User: The target is a BON domain-containing protein from Gammaproteobacteria.

Target sequence: MNINQDVTTALLADNELKHFDITAVSTKGDLRLTGEVDNQSQINQALLLAEAVTGVKTIHNELTVKR

Starting minibinder: MSVEEEFEELVEELREELDELEEEVEELGSPESERKVRRAKSNFEGFAEIYETMKKKGASPSELRHGMRVMRRFIRFGIRRIRAQ

Folding the sequences together gives this model.
Amino acid sequence: MNINQDVTTALLADNELKHFDITAVSTKGDLRLTGEVDNQSQINQALLLAEAVTGVKTIHNELTVKR
Amino acid sequence: MSVEEEFEELVEELREELDELEEEVEELGSPESERKVRRAKSNFEGFAEIYETMKKKGASPSELRHGMRVMRRFIRFGIRRIRAQ
């Protein structure tokens, strides 16, 4: 089971989010998302996608909106 | 059943579920829900593209089946969220 890969796959399947360099790193189900996106809606979508991945227990949102 | 046959069944199953959801959402007349269904359908196509790319690159049957499990869970989770609105 590879939570990092599964989150990355889900992000790549999203036509909008696939264009951002979002990094997903997990340890024991504790997932950290980092990267820059264009707006808050994109952050919200990335969090929802990560929530769907088996094994994700806690999500630390470190995504920021590029100004 | 072969991996390819499993994938074809998965795609038809998910397409049918998304079409049903689309009909439900259209009856409600909620622009926000309709937008979410369009994004879910786009994600479904994105997963199918990723699967085909993995296959072309020589992914093992085990890797392809894992990709199918991720796809199924992801799309169904999205459907459930849209229905719960």
């Amino acid at each position: 089971m590879n939570i990092n890969q599964d989150v990355t796959t889900a992000l790549l399947a999203d036509n909008e989010l696939k264009h951002f360099d979002i990094t997903a790193v997990s340890t024991k189900g504790d997932l950290r998302l980092t990267g820059e996106v264009d707006n808050q809606s994109q952050i919200n979508q990335a969090l929802l996608l990560a929530e769907a991945v088996t094994g994700v227990k806690t999500i630390h949102n470190e995504l920021t909106v590029k100004r | 059943m072969s991996v390819e046959e499993e994938f074809e069944e998965l795609v038809e199953e998910l397409r049918e579920e998304l079409d049903e959801l689309e009909e439900e959402v259209e009856e409600l007349g909620s622009p926000e829900s309709e937008r979410k269904v369009r994004r879910a359908k786009s994600n479904f196509e994105g997963f199918a593209e990723i699967y085909e790319t993995m296959k072309k690159k020589g992914a093992s049957p085990s890797e392809l089946r894992h990709g199918m499990r991720v796809m199924r869970r992801f799309i169904r989770f999205g459907i459930r969220r849209i229905r719960a609105q």

All binding outcomes here are predictions drawn from modeled target-binder complexes, not measurements.

Does the binder mutation F77H do anything to binding at all?

Expert: Yes, it is predicted to strengthen it. On binder helix 3, F77 touches only target A52. Histidine keeps that contact, reaches target L48 and hydrogen-bonds to target E51. A polar ring probably suits this mix of nonpolar and acidic neighbors. This candidate becomes the incumbent, the design that further mutations build on and are compared with.

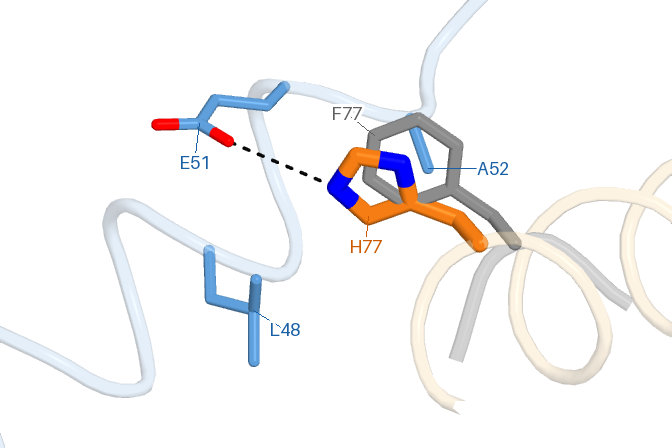
F77H beside target L48, E51 and A52, with the old side chain gray, the new one orange and target residues blue. Dashes in these pictures mark polar contacts in a single prediction; only those that persist from model to model count as bonds in the text.

User: Where does R39M with F74L and R81K belong: stronger binder, weaker binder or no change?

Expert: Weaker binder, by a large predicted margin. In the incumbent, R39 on helix 2 forms salt bridges with target D14 and E16, which methionine cannot do, and F74 covers target A10, L49, A52 and V53. The candidate has no reliable modeled placement, so the lost charge is only a suspect. The incumbent stays.

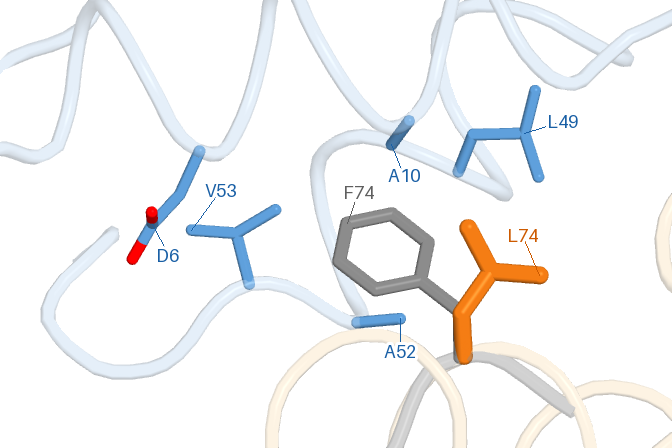
F74L with target D6, A10, L49, A52 and V53.

User: Tighter or looser binding after R73N?

Expert: Looser, in the prediction, so it is dropped. Asparagine keeps the hydrogen bond to target T54 but gives up arginine's contact with target A52, and binder F47 loses target T9. The side chain may be too short, though these contacts don't settle the cause.

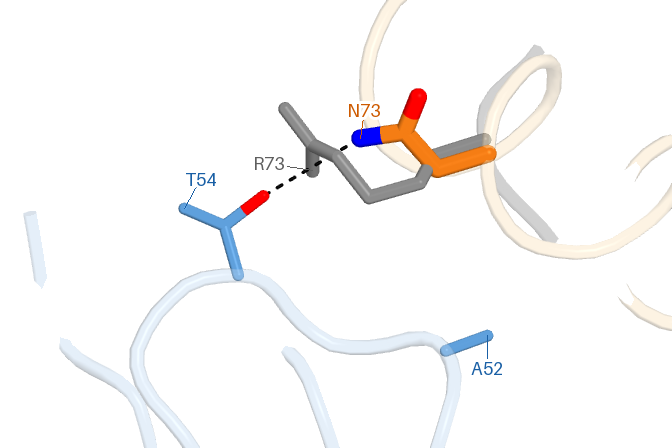
R73N near target A52 and T54.

User: Should I worry about combining N43V, R69K and R81K?

Expert: No, they are expected to enhance binding, and this becomes the incumbent. V43 rests against target D14, replacing asparagine's hydrogen bonds to target D14 and Q45. K81 preserves arginine's contact with target L48 and salt bridge to target E51, while position 69 has no lasting target contact either way. Valine may fit more snugly, but the contacts don't explain the gain or single out a mutation.

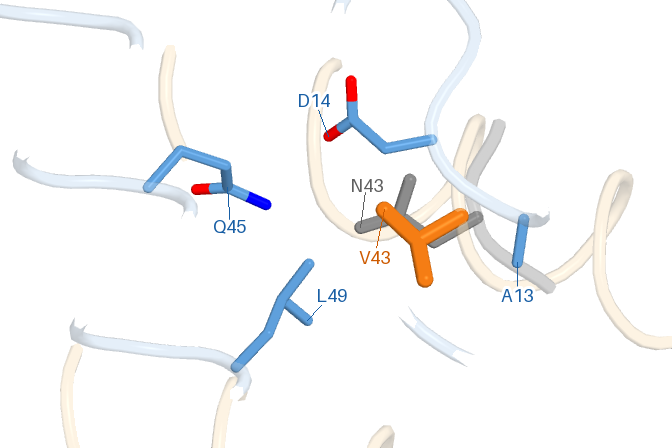
N43V among target A13, D14, Q45 and L49.

User: With V43L, V70H and K81Y, would the complex be more or less stable?

Expert: Much less stable, as modeled. L43 adds contacts with target A13 and L49, and H70 still meets target D6. Y81 stays against target L48 but cannot form the salt bridge to target E51, and binder F47 loses target T9. Lost charge or added bulk could be responsible. None carries forward.

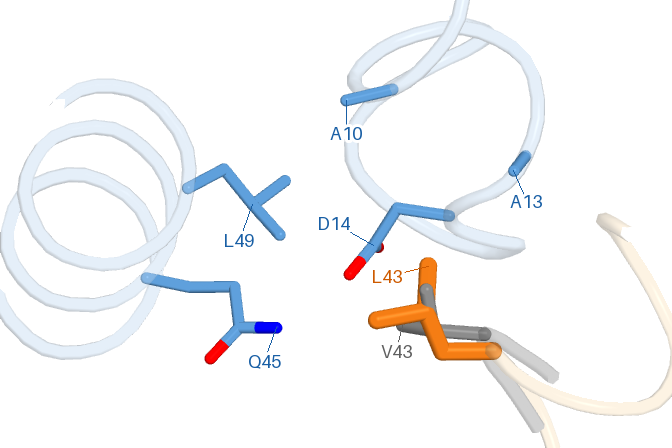
V43L with target A10, A13, D14, Q45 and L49.

User: Would R39M, F47L and H66Y count as affinity maturation?

Expert: No, predicted affinity erodes sharply, and the incumbent stands. The mutations remove the charge facing target D14 and E16, the ring lying on target T9, A10 and A13, and the histidine bonded to target D6. No dependable complex emerges to show which matters most.

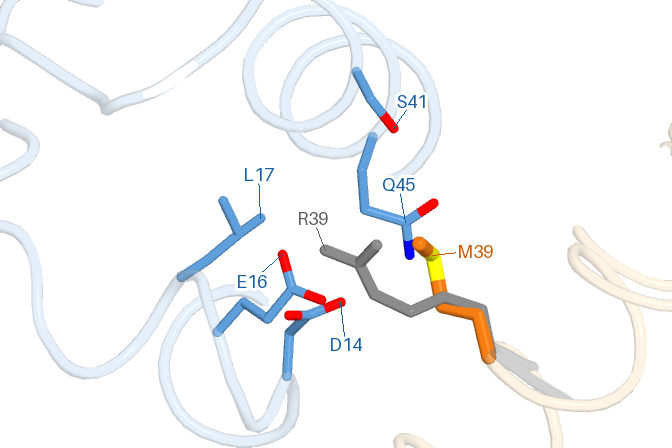
R39M, overlaid on the earlier design's pose, with target D14, E16, L17, S41 and Q45.

User: Do S62D, H77V and K81R affect binding at all?

Expert: Yes, they greatly weaken predicted binding and are discarded. V77 touches only target A52, losing histidine's packing and hydrogen bonds with target L48 and E51. R81 keeps the salt bridge to target E51, D62 makes no persistent contact, and binder V70 leaves target D6. The change at 77 is a plausible cause, though it isn't isolated here.

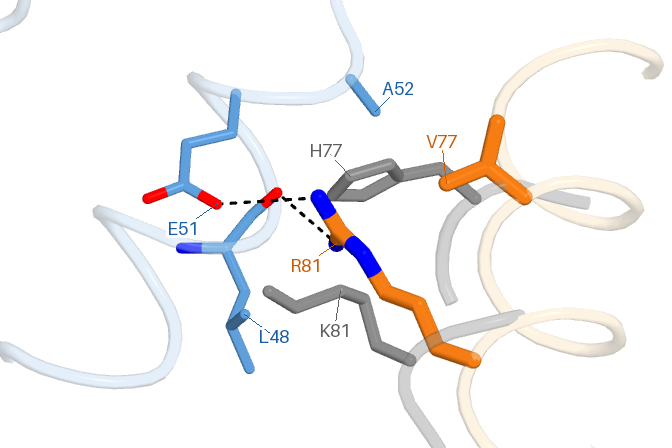
H77V and K81R beside target L48, E51 and A52.

User: How would you sort R39Q, V43N and H66Y: stronger, weaker or unchanged?

Expert: Far weaker, by prediction, so the incumbent remains. Glutamine can hydrogen-bond but lacks the charge to pair with target D14 and E16. N43 restores the starting residue, and Y66 puts a larger ring by target D6. The binding arrangement is too uncertain to read new contacts.

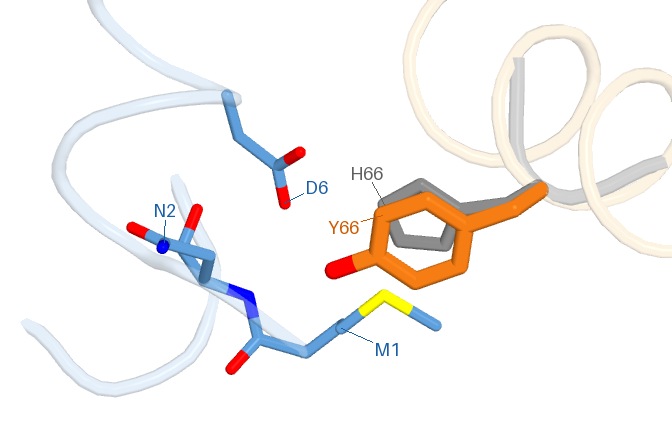
H66Y, superimposed on the earlier design's pose, with target M1, N2 and D6.

User: Is binding tighter or looser with R39W, F47L and R73Q?

Expert: Much looser in the model, and the candidate is dropped. W39 hydrogen-bonds to target D14 and touches target Q45, L48 and L49, but the salt bridges are gone. L47 retains only target A13, Q73 only the bond to target T54, and binder H77 loses target L48. Tryptophan's new contacts apparently cannot offset the combined losses.

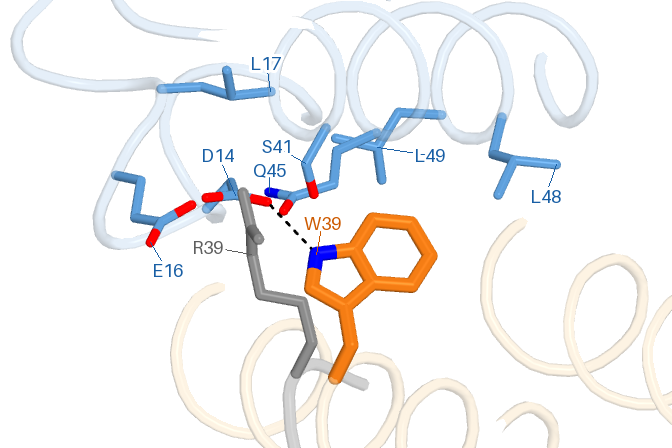
R39W with target D14, E16, L17, S41, Q45, L48 and L49.

User: Are S42R, R73K and F74E cause for concern?

Expert: Yes, binding is predicted to worsen greatly, so none is kept. They replace the serine bonded to target N15, shorten the side chain at target T54, and put a carboxylate where phenylalanine covers target A10, L49, A52 and V53. Burying charge there is probably costly, but there is no trustworthy pose to check.

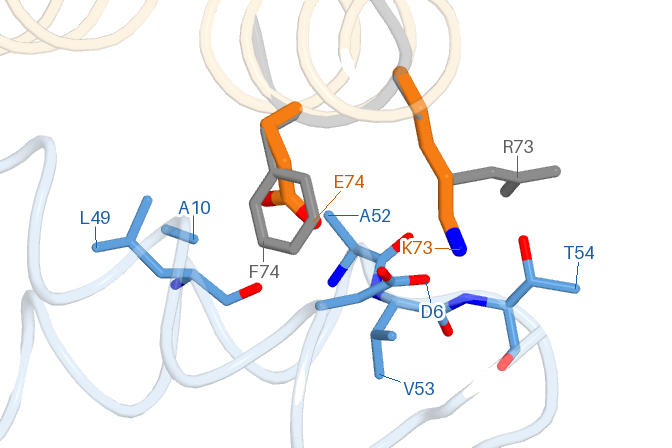
F74E and R73K, laid over the earlier design's pose, with target D6, A10, L49, A52, V53 and T54.

User: Would F47L, V70L and F74Y make the complex more or less stable?

Expert: Far less stable, as computed, leaving the incumbent in place. Y74 keeps phenylalanine's contacts and adds a hydrogen bond to the backbone of target D6, which L70 still touches. L47 again loses target T9 and A10. Reduced coverage of that target helix may outweigh the new bond.

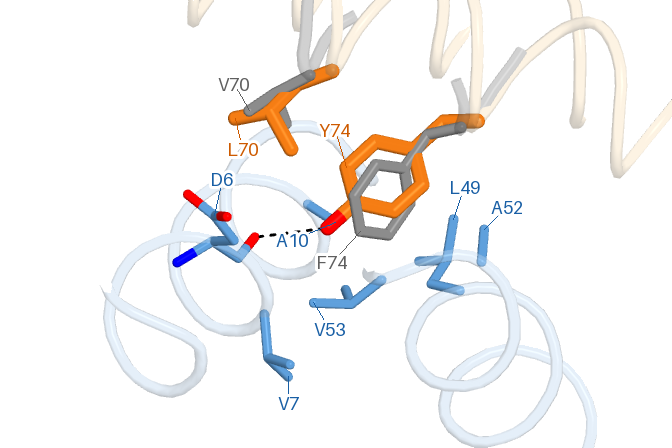
F74Y and V70L with target D6, V7, A10, L49, A52 and V53.

User: Do V43N, F74Y and K81Y mature affinity?

Expert: No, expected affinity falls steeply, and they are set aside. N43 still touches target D14, but Y74 now loses target A10 and V53, and Y81 lacks the salt bridge to target E51. Either loss could contribute.

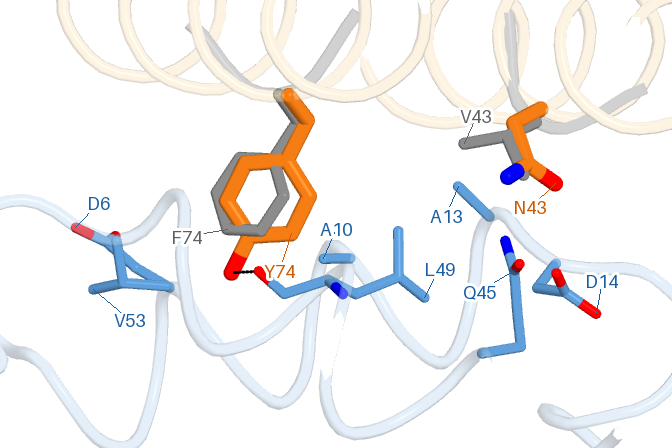
F74Y and V43N with target D6, A10, A13, D14, Q45, L49 and V53.

User: Does anything happen to binding with F47Y, R73K and K81R?

Expert: Yes, it is predicted to weaken greatly, so the incumbent holds. The charges at 73 and 81 are conserved, while Y47 adds a hydroxyl to the ring lying on target T9, A10 and A13. That may fit poorly, but the candidate's placement is too doubtful to tell.

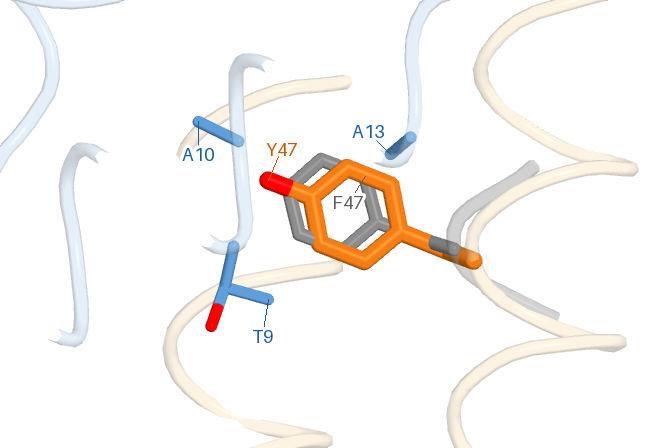
F47Y against target T9, A10 and A13.

User: Which bin fits V43K, H66N and F74W: stronger, weaker or no change?

Expert: Much weaker, in the prediction, and nothing carries forward. K43 brings a long, charged side chain near target D14, N66 shortens the partner of target D6, and W74 enlarges the ring by target A10 and L49. Crowding is possible, though no credible complex shows it.

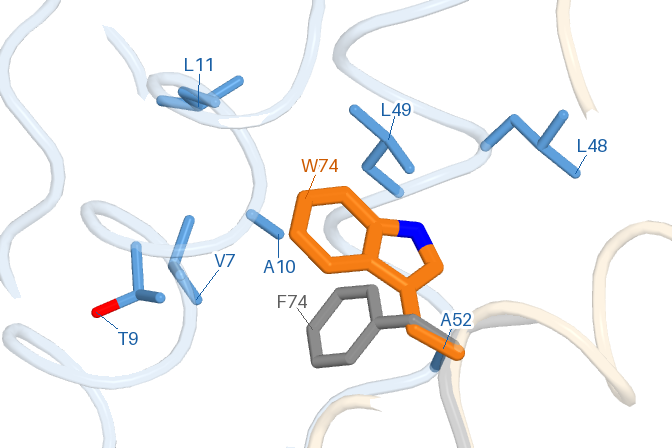
F74W, placed on the earlier design's pose, with target V7, T9, A10, L11, L48, L49 and A52.

User: Tighter or looser after I50N, R73Q and F74I?

Expert: Much tighter, as modeled, making this the incumbent. I74 keeps target A10, L49 and A52 but lets go of V53. Q73 retains only the hydrogen bond to target T54. N50 just grazes target T9, whereas isoleucine lies against target T9, L12 and A13. Binder H66 gains packing against target D6, and H77 loses its bond to the target L48 backbone. Smaller side chains might let the helices seat better, but these mostly lost contacts don't explain the gain, and no mutation can take sole credit.

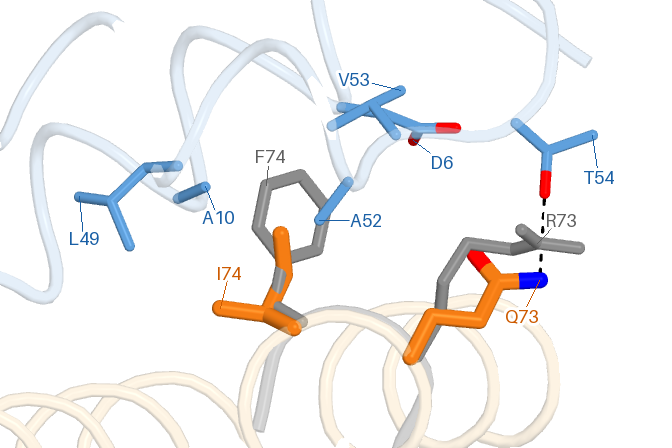
F74I and R73Q with target D6, A10, L49, A52, V53 and T54.

User: Should I be worried about Q73H?

Expert: No, it seems to leave predicted binding about the same. Histidine gives up the hydrogen bond to target T54 and only brushes target A52 and T54, suggesting that bond is dispensable here. The incumbent keeps Q73.

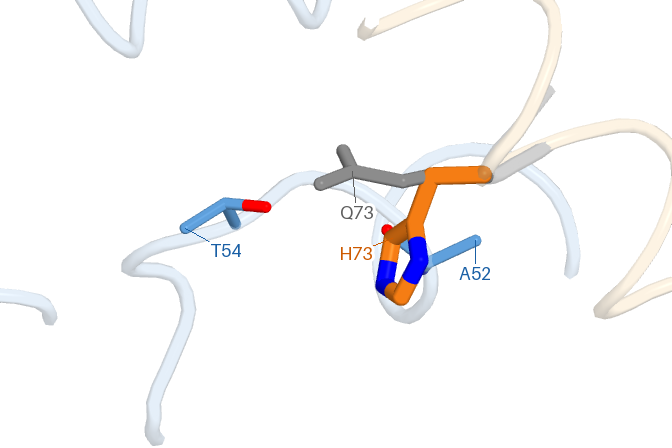
Q73H near target A52 and T54.

User: Is the complex more or less stable with R39E, I74Q and K81L?

Expert: Much less stable, by prediction. E39 should repel target D14 and E16, Q74 brings an amide to the nonpolar patch around target L49, and L81 cannot pair with target E51. All are plausible penalties, but the modeled arrangement is too unreliable to separate them. The incumbent stays.

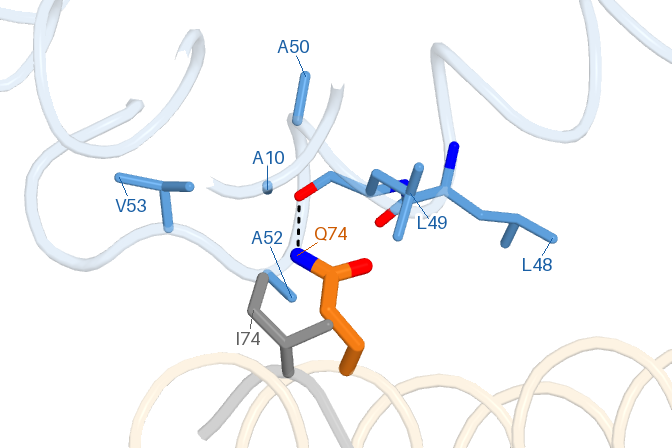
I74Q with target A10, L48, L49, A50, A52 and V53.

User: Which design is best overall, and what does this target want?

Expert: The incumbent, carrying N43V, I50N, R69K, R73Q, F74I, F77H and R81K. It has a confidently modeled interface and is predicted to bind far better than the start.

Final sequence: MSVEEEFEELVEELREELDELEEEVEELGSPESERKVRRAKSVFEGFAENYETMKKKGASPSELRHGMKVMRQIIRHGIRKIRAQ

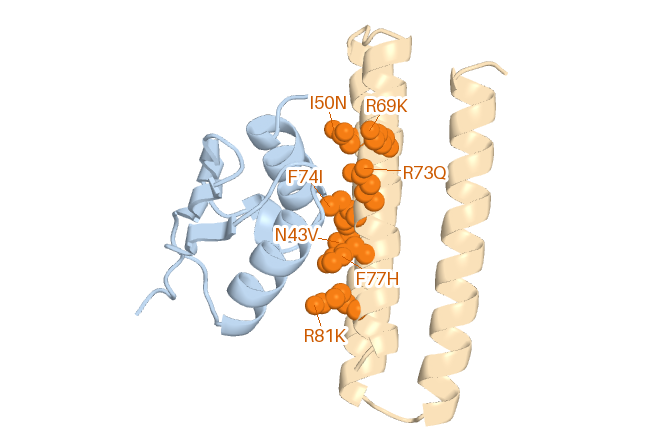
The final complex, with the target pale blue, the binder pale orange and side chains that differ from the start as orange spheres.

The predictions favor a nonpolar center flanked by partners for the target's acidic residues. At the center, binder F47 lies on target T9, A10 and A13, I74 covers target A10, L49 and A52, and a compact V43 sits against target D14.

Around it, they favor a positive R39 for target D14 and E16, a polar H77 ring for target L48, E51 and A52, and a positive K81 for target E51. Binder H66 and V70 meet target D6, and S42 bonds to target N15. Position 73 accepts glutamine or histidine in the final design, while asparagine fares worse than arginine earlier on.

The predictions argue against removing the positive charge at 39 or 81, replacing F47 or H77, and putting polar or larger side chains at 74. Most of that evidence comes from combined mutations, so each warning is an inference. Extra contacts alone do not ensure better predicted binding.